# Fitting a minibinder to a Clostridium PTS EIIB protein

The surface this binder covers is made of two helical stretches and the loops beside them, a mostly uncharged patch with an arginine along one side. It belongs to a PTS EIIB type-3 domain-containing protein from Clostridium, and the sequence shown may be just one domain of that protein.

Target: MVNILVLCAGGMTSSLFVSKIVSEANKLGYNSTMEILSNKHKEDLDDKAIRFYYGGASLNKVNIKAQEEFYKTVKFVFLAPQVKYAFNDISEALKIYDIPCKVIDSMAFGRMNGKWVIDTLVDCRILAV

Starting binder, 93 residues: HSSSSSEKKEKLIERAEKFLDKLEENYEKLDKRVEKLKEKGEDTEEIEKLMEEILQLMFELQIFEYKVKHSGDGDFEKIFEKIMEKVEKVLNQ

The two are predicted to dock like this:
Amino acid sequence: MVNILVLCAGGMTSSLFVSKIVSEANKLGYNSTMEILSNKHKEDLDDKAIRFYYGGASLNKVNIKAQEEFYKTVKFVFLAPQVKYAFNDISEALKIYDIPCKVIDSMAFGRMNGKWVIDTLVDCRILAV
Amino acid sequence: HSSSSSEKKEKLIERAEKFLDKLEENYEKLDKRVEKLKEKGEDTEEIEKLMEEILQLMFELQIFEYKVKHSGDGDFEKIFEKIMEKVEKVLNQ
Repeated sequence: MVNILVLCAGGMTSSLFVSKIVSEANKLGYNSTMEILSNKHKEDLDDKAIRFYYGGASLNKVNIKAQEEFYKTVKFVFLAPQVKYAFNDISEALKIYDIPCKVIDSMAFGRMNGKWVIDTLVDCRILAV
Repeated sequence: HSSSSSEKKEKLIERAEKFLDKLEENYEKLDKRVEKLKEKGEDTEEIEKLMEEILQLMFELQIFEYKVKHSGDGDFEKIFEKIMEKVEKVLNQ
């Protein structure tokens, strides 16, 4: 399972954008789904499947530690541009677990360009071509 | 199945896409201004707030398109006009 986080300001914007990401991934032949980021996550057995988690940008060392086994499975964290103010704090908390963190390009996010997210994951070698 | 209702929905989506293009163009112009001002060490806060507002309106238009495509009923023209009042205010700055 490849777990990817997409952290936004919240509301319908995040779920709609992540649905566009899932749609693009599946068009390209990946096996992807989406789920709300919560304090409980079940493990799946397919190491080729991708799950996009969406939620608010309240990630910190304390809540990462509280779900440490889940965060050890996270391969990448994206931040929406509206929450880029949190990049330094979130990125620092994620460095302990060697999790890359990137702010989504403002216009890619503004257009809900899910392909930009998939291309970034491929360029970073999180997803195979 | 009312082809008139489907045609109205398609026209609203097309108009929304047109204004998404205009908002994107405006955002890119403002982004270039911000880059130049930052190179000079000048204040960019007011322009960056406008750029954030543009992104928010682009989200509202795309949420609107989603609702038009996936909802059976609604006064979508009235909802669109309310969004457009904000868009025109931003584009006329």

Every structure and outcome here is computed, and none has been measured.

At the start, the binder's first helix pairs Glu17, Asp21 and Glu24 with the target's Arg111, while its second helix lays Leu55, Met58, Phe59, Gln62 and Tyr66 across the patch. Each variant is built from and compared with the incumbent, the best design so far. Mutated residues always belong to the binder.

## 1. Tyr27 to Trp and Glu52 to Met

This variant ranks far higher and becomes the incumbent. In the first helix, Trp27 gives up tyrosine's hydrogen bond to the target's Ser106 but still lies against Ser106 and Met107. In the second, Met52 reaches the target's Pro81 and Gln82, where glutamate had no lasting contact. Extra nonpolar contact may outweigh the lost bond, though neither mutation can be credited alone.

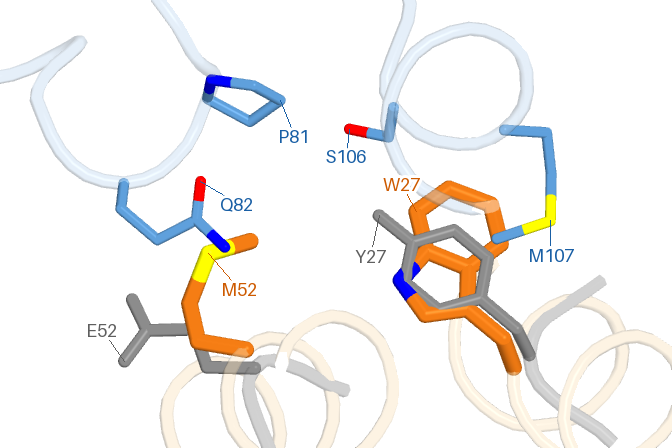
Tyr27 to Trp and Glu52 to Met near Pro81, Gln82, Ser106 and Met107, with old side chains gray, new ones orange and target residues blue. The close-ups each come from a single predicted structure, whose polar contacts are dashed; the description keeps to bonds found in a majority of the models.

## 2. Asp21 to Tyr and Glu24 to Asp

The pair ranks far lower and is dropped. Both first-helix acids formed salt bridges with the target's Arg111, and the variant has no reliable predicted placement. Tyrosine removes one charge and aspartate shortens the other's reach, which plausibly weakens the hold on the arginine.

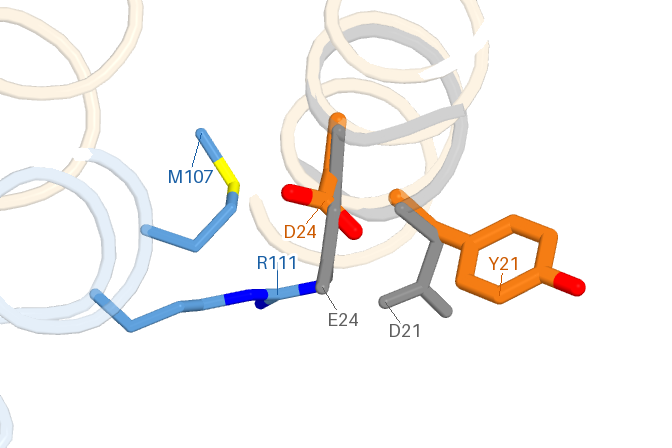
Asp21 to Tyr and Glu24 to Asp near target Met107 and Arg111, overlaid on the incumbent's pose.

## 3. Glu17 to Gln and Gln62 to Asn

The result ranks higher, and both mutations carry forward. In the incumbent's first helix, Glu17 only grazed the target's Arg111, whereas Gln17 hydrogen-bonds to it. In the second helix, Asn62 stops leaning on Arg111 but keeps the hydrogen bond to the target's Gly110 backbone and the contact with Met112. The shorter amide is evidently long enough, though the gain could come from either position.

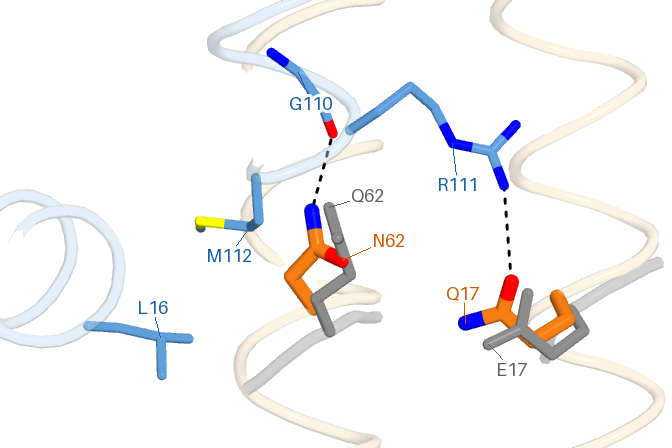
Glu17 to Gln and Gln62 to Asn with target Gly110, Arg111 and Met112.

## 4. Phe59 to Tyr and Asn62 to Glu

These second-helix mutations rank far lower, leaving the incumbent in place. Phe59 rested on the target's Thr13 and Phe109, and Asn62 bonded to the Gly110 backbone. No convincing complex is predicted now. Tyrosine may push a hydroxyl into a nonpolar spot, and glutamate lacks the amide's ability to donate a hydrogen bond.

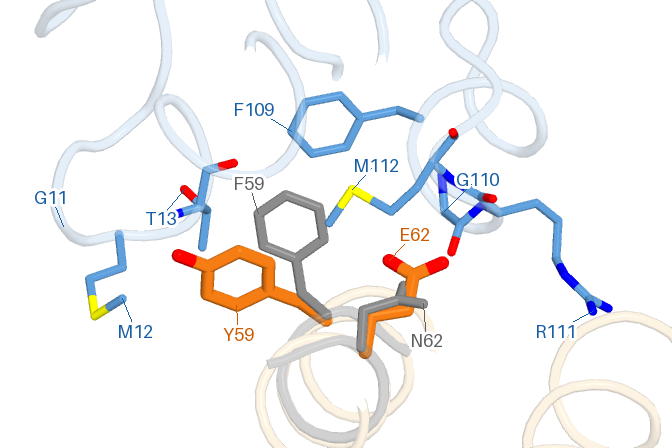
Phe59 to Tyr and Asn62 to Glu near target Thr13, Phe109 and Gly110, overlaid on the incumbent's pose.

## 5. Trp27 to Val and Phe59 to Gln

This combination ranks lower and is set aside. Val27 only brushes the target's Met107, where tryptophan covered both it and Ser106. Gln59 still touches the target's Thr13 and Phe109 and adds a hydrogen bond to the Phe109 backbone. That bond apparently cannot make up for losing two aromatic rings.

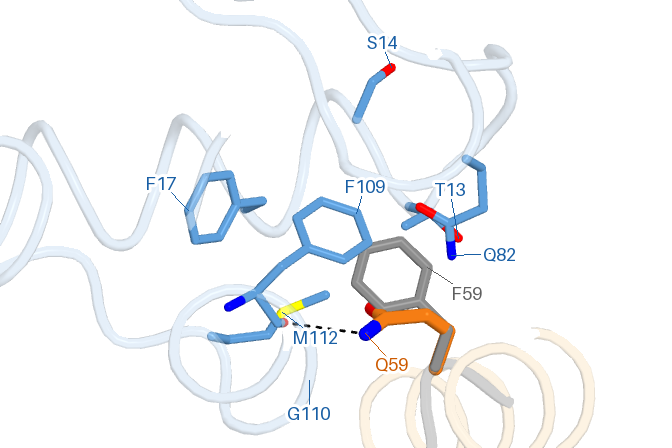
Phe59 to Gln among target Thr13, Phe17 and Phe109.

## 6. Phe19 to Gln and Tyr66 to Phe

The ranking is about level, so the incumbent stays. Position 19, in the first helix, has no stable target contact with either side chain. In the second helix, Phe66 sits against the target's Leu16 as tyrosine did, suggesting that the hydroxyl contributes little.

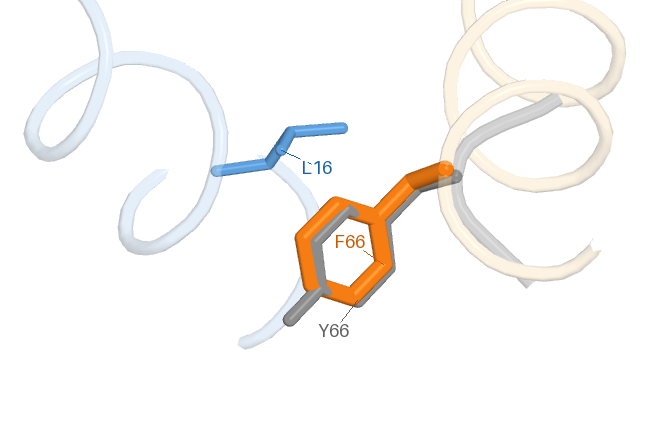
Tyr66 to Phe beside target Leu16.

## 7. Leu55 to Tyr and Gln56 to Glu

Together these rank far lower and are discarded. In the second helix, Leu55 touched the target's Pro81 and Gln56 skimmed Gln82. The variant's placement is uncertain, so any cause is a guess: tyrosine may be too bulky, or the new charge may be unwelcome.

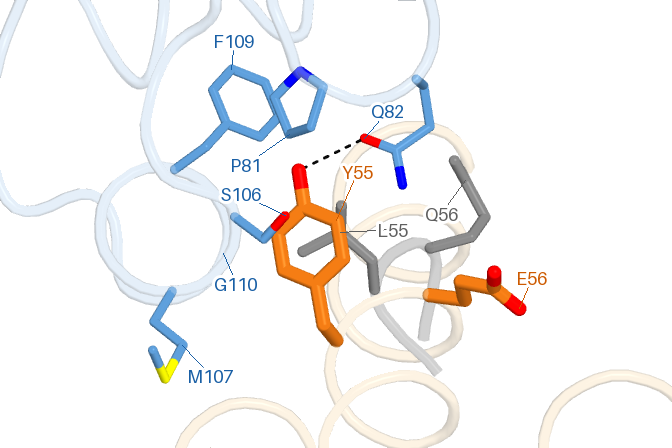
Leu55 to Tyr and Gln56 to Glu near target Pro81, Gln82 and Ser106.

## 8. Gln17 to Arg and Glu24 to Asp

Against the incumbent, this ranks far lower and is not kept. Gln17 and Glu24 both engaged the target's Arg111, and no dependable docking emerges without them. Arg17 could repel that arginine, while Asp24 may fall short of it. Aspartate also appeared in variant 2, hinting that length matters at position 24 as well as charge.

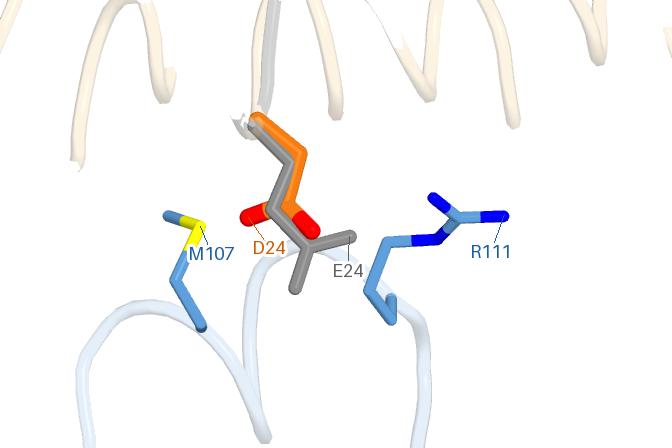
Glu24 to Asp near target Met107 and Arg111, overlaid on the incumbent's pose.

## 9. Leu20 to Trp and Glu24 to Lys

The variant ranks far lower, and the incumbent holds. Leu20, in the first helix, lay at the fringe of the target's Gly110 and Arg111, and Glu24 paired with Arg111. The complex is no longer predicted with confidence. Lysine would turn attraction into repulsion, and tryptophan may add crowding.

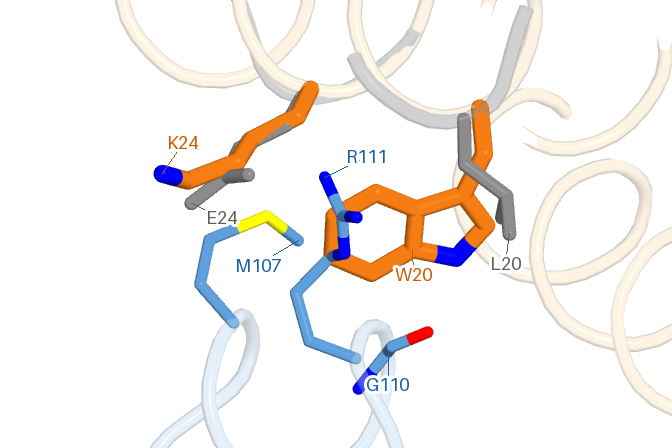
Leu20 to Trp and Glu24 to Lys near target Met107, Gly110 and Arg111, overlaid on the incumbent's pose.

## 10. Glu28 to Gln, Met52 to Trp, Leu55 to Tyr and Phe59 to Tyr

This set ranks far lower and is rejected. Glu28, in the first helix, grazed the target's Met107. Along the second, Met52 met Gln82, Leu55 met Pro81, and Phe59 met Thr13 and Phe109. Enlarging all three may overfill the interface, but with no trustworthy placement the cause stays open.

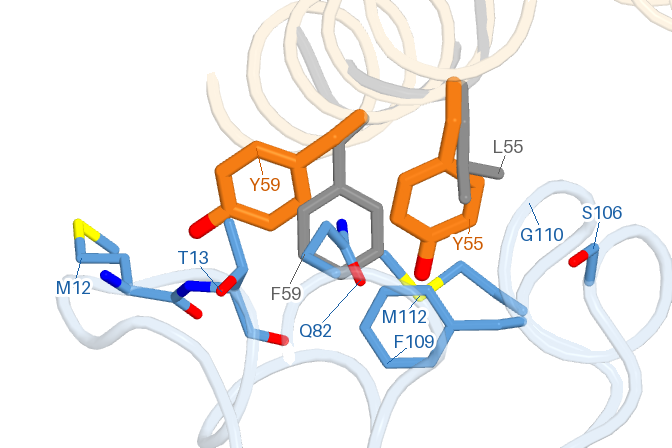
Leu55 to Tyr and Phe59 to Tyr near target Thr13, Gln82 and Phe109, overlaid on the incumbent's pose.

## 11. Asp21 to Val and Asn62 to Ile

The substitutions rank far lower and go no further. Valine cannot reproduce Asp21's salt bridge to the target's Arg111, nor can isoleucine's side chain bond to the Gly110 backbone. Losing a polar anchor on each helix may be why no clear binding arrangement is predicted.

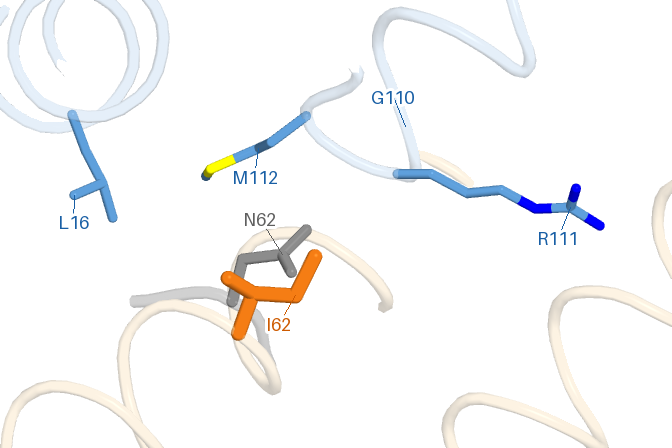
Asn62 to Ile near target Gly110, Arg111 and Met112.

## 12. Glu28 to Tyr and Leu55 to Pro

This pair ranks higher and takes over as incumbent. Tyr28 rests on the target's Met107, which glutamate scarcely reached, and aromatic rings generally suit methionine. Position 55 shifts from the target's Pro81 to Ser106 and Met107. Proline often disrupts helices, but here it may allow a small repositioning: the binder's Gln56 now meets Gln82 and its Phe59 meets the target's Phe17. Meanwhile Gln17 loses its bond to Arg111 and Met52 leaves Gln82. The two mutations' contributions cannot be separated.

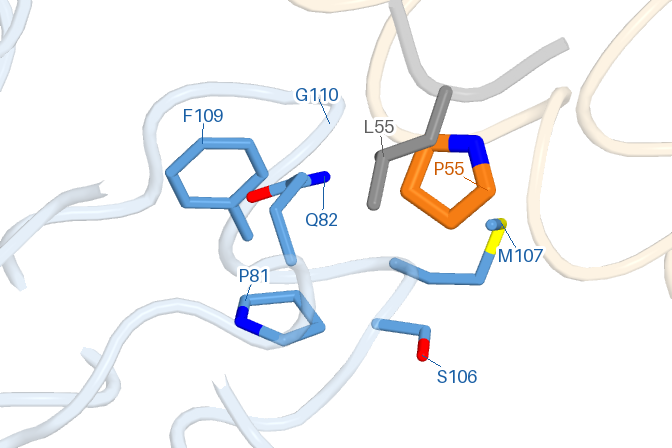
Leu55 to Pro with target Pro81, Ser106 and Met107.

## 13. Gln17 to Glu, Ile63 to Val, Gly72 to Asp and Lys86 to Arg

The variant ranks higher, so all four mutations are kept. Positions 17 (first helix), 72 (a loop) and 86 (third helix) make no sustained target contact before or after. In the second helix, Val63 skims the target's Leu16 and Met112 much as isoleucine did, but no longer Thr13. Pro55 also loses touch with Met107. These contacts do not explain the gain.

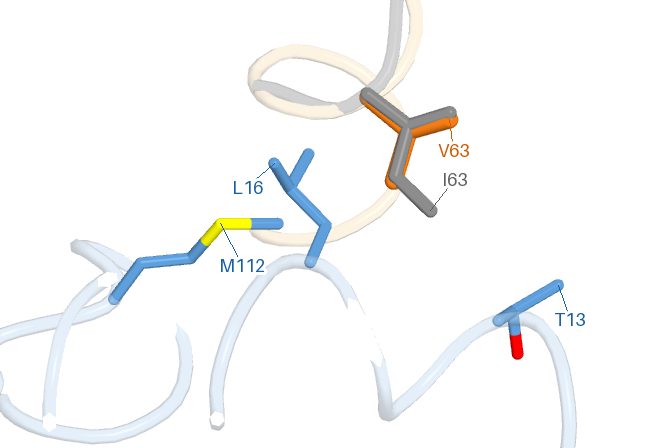
Ile63 to Val near target Thr13, Leu16 and Met112.

## 14. Lys36 to Arg and Tyr66 to Phe

The ranking hardly moves, and the incumbent remains. Position 36, in the first helix, has no regular target contact as lysine or arginine. Phe66 preserves the contact with the target's Leu16, as in variant 6, so either ring seems to serve.

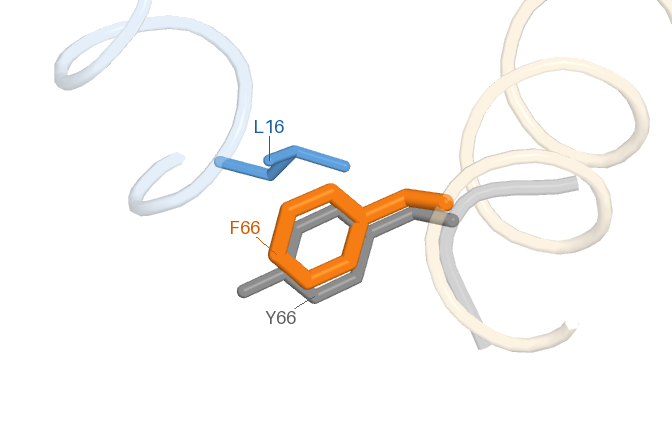
Tyr66 to Phe next to target Leu16.

## 15. Trp27 to Phe and Phe59 to Val

With these smaller side chains the design ranks lower and is passed over. Phe27 retains contact with the target's Ser106 and Met107. Val59 keeps Phe109 and Met112 but trades the target's Phe17 for Thr13. As in variant 5, shrinking both residues probably buries less surface, although either could be responsible.

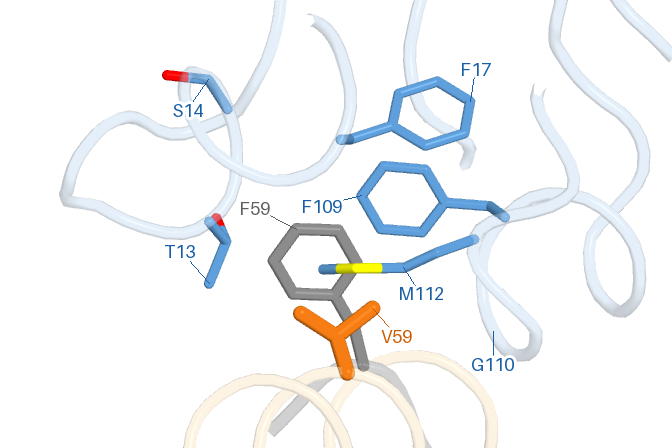
Phe59 to Val among target Thr13, Phe17, Phe109 and Met112.

## 16. Asp21 to Gly and Glu24 to Arg

This one ranks far lower and is not adopted. Both salt bridges to the target's Arg111 vanish: Gly21 has no lasting contact and Arg24 just brushes Met107. Elsewhere on the binder, Trp27 loses Ser106, Tyr28 loses Met107 and Met58 loses Arg111. The acids therefore seem to help seat the neighboring nonpolar residues.

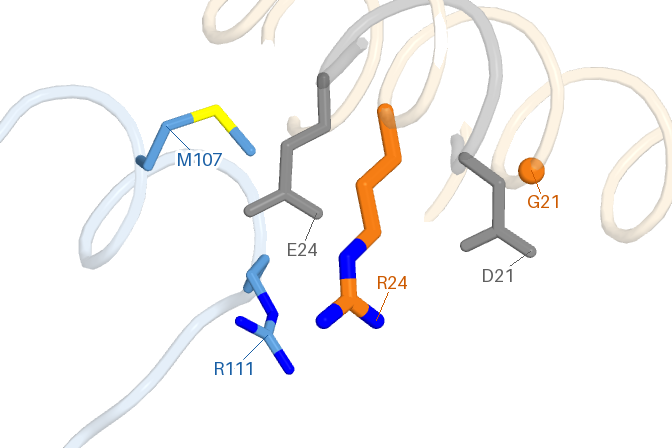
Asp21 to Gly and Glu24 to Arg with target Met107 and Arg111.

## 17. Asp21 to Leu and Asn62 to Pro

The outcome ranks far lower, leaving the incumbent unchanged. As in variant 11, the side chains that bonded to the target's Arg111 and Gly110 become nonpolar, and the prediction settles on no firm placement. Proline may also distort the second helix here.

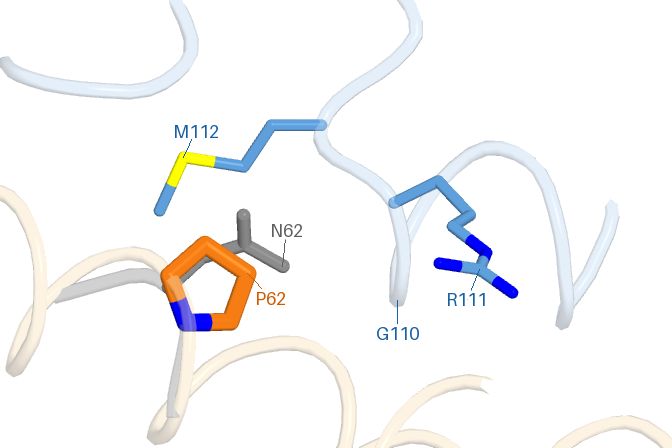
Asp21 to Leu's companion mutation, Asn62 to Pro, near target Gly110, Arg111 and Met112, overlaid on the incumbent's pose.

## What this target wants

The best design is variant 13, which ranks far higher than the start and has a confidently predicted interface. It carries Trp27, Tyr28, Met52, Pro55, Asn62, Val63, Asp72 and Arg86, with position 17 back at its original glutamate.

Final binder: HSSSSSEKKEKLIERAEKFLDKLEENWYKLDKRVEKLKEKGEDTEEIEKLMMEIPQLMFELNVFEYKVKHSDDGDFEKIFEKIMERVEKVLNQ

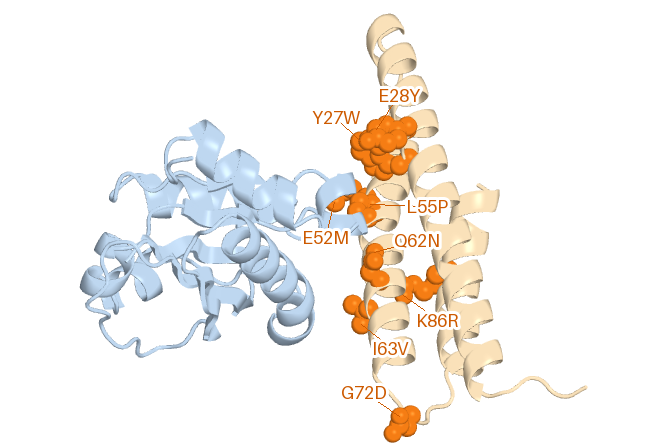
The final complex, with the target pale blue, the binder pale orange and side chains that differ from the start as orange spheres.

On the binder's first helix, the predictions favor Asp21 and Glu24 paired with the target's Arg111, followed by large aromatics at 27 and 28 over the target's Met107.

On the second helix, they favor Phe59 against the target's Phe17, Phe109 and Met112, and an amide at 62 bonding to the Gly110 backbone. Tyrosine or phenylalanine at 66 covers the target's Leu16. In the best design, Pro55 touches the target's Ser106, Gln56 hydrogen-bonds to Gln82, and the never-mutated Met58 spans Met107, Gly110 and Arg111.

The predictions disfavor removing, shortening or reversing the acids at 21 and 24, putting a non-amide at 62, shrinking 27 and 59 together, and placing tyrosine at 55 or 59. Every variant combined mutations, so these preferences are inferences from recurring patterns.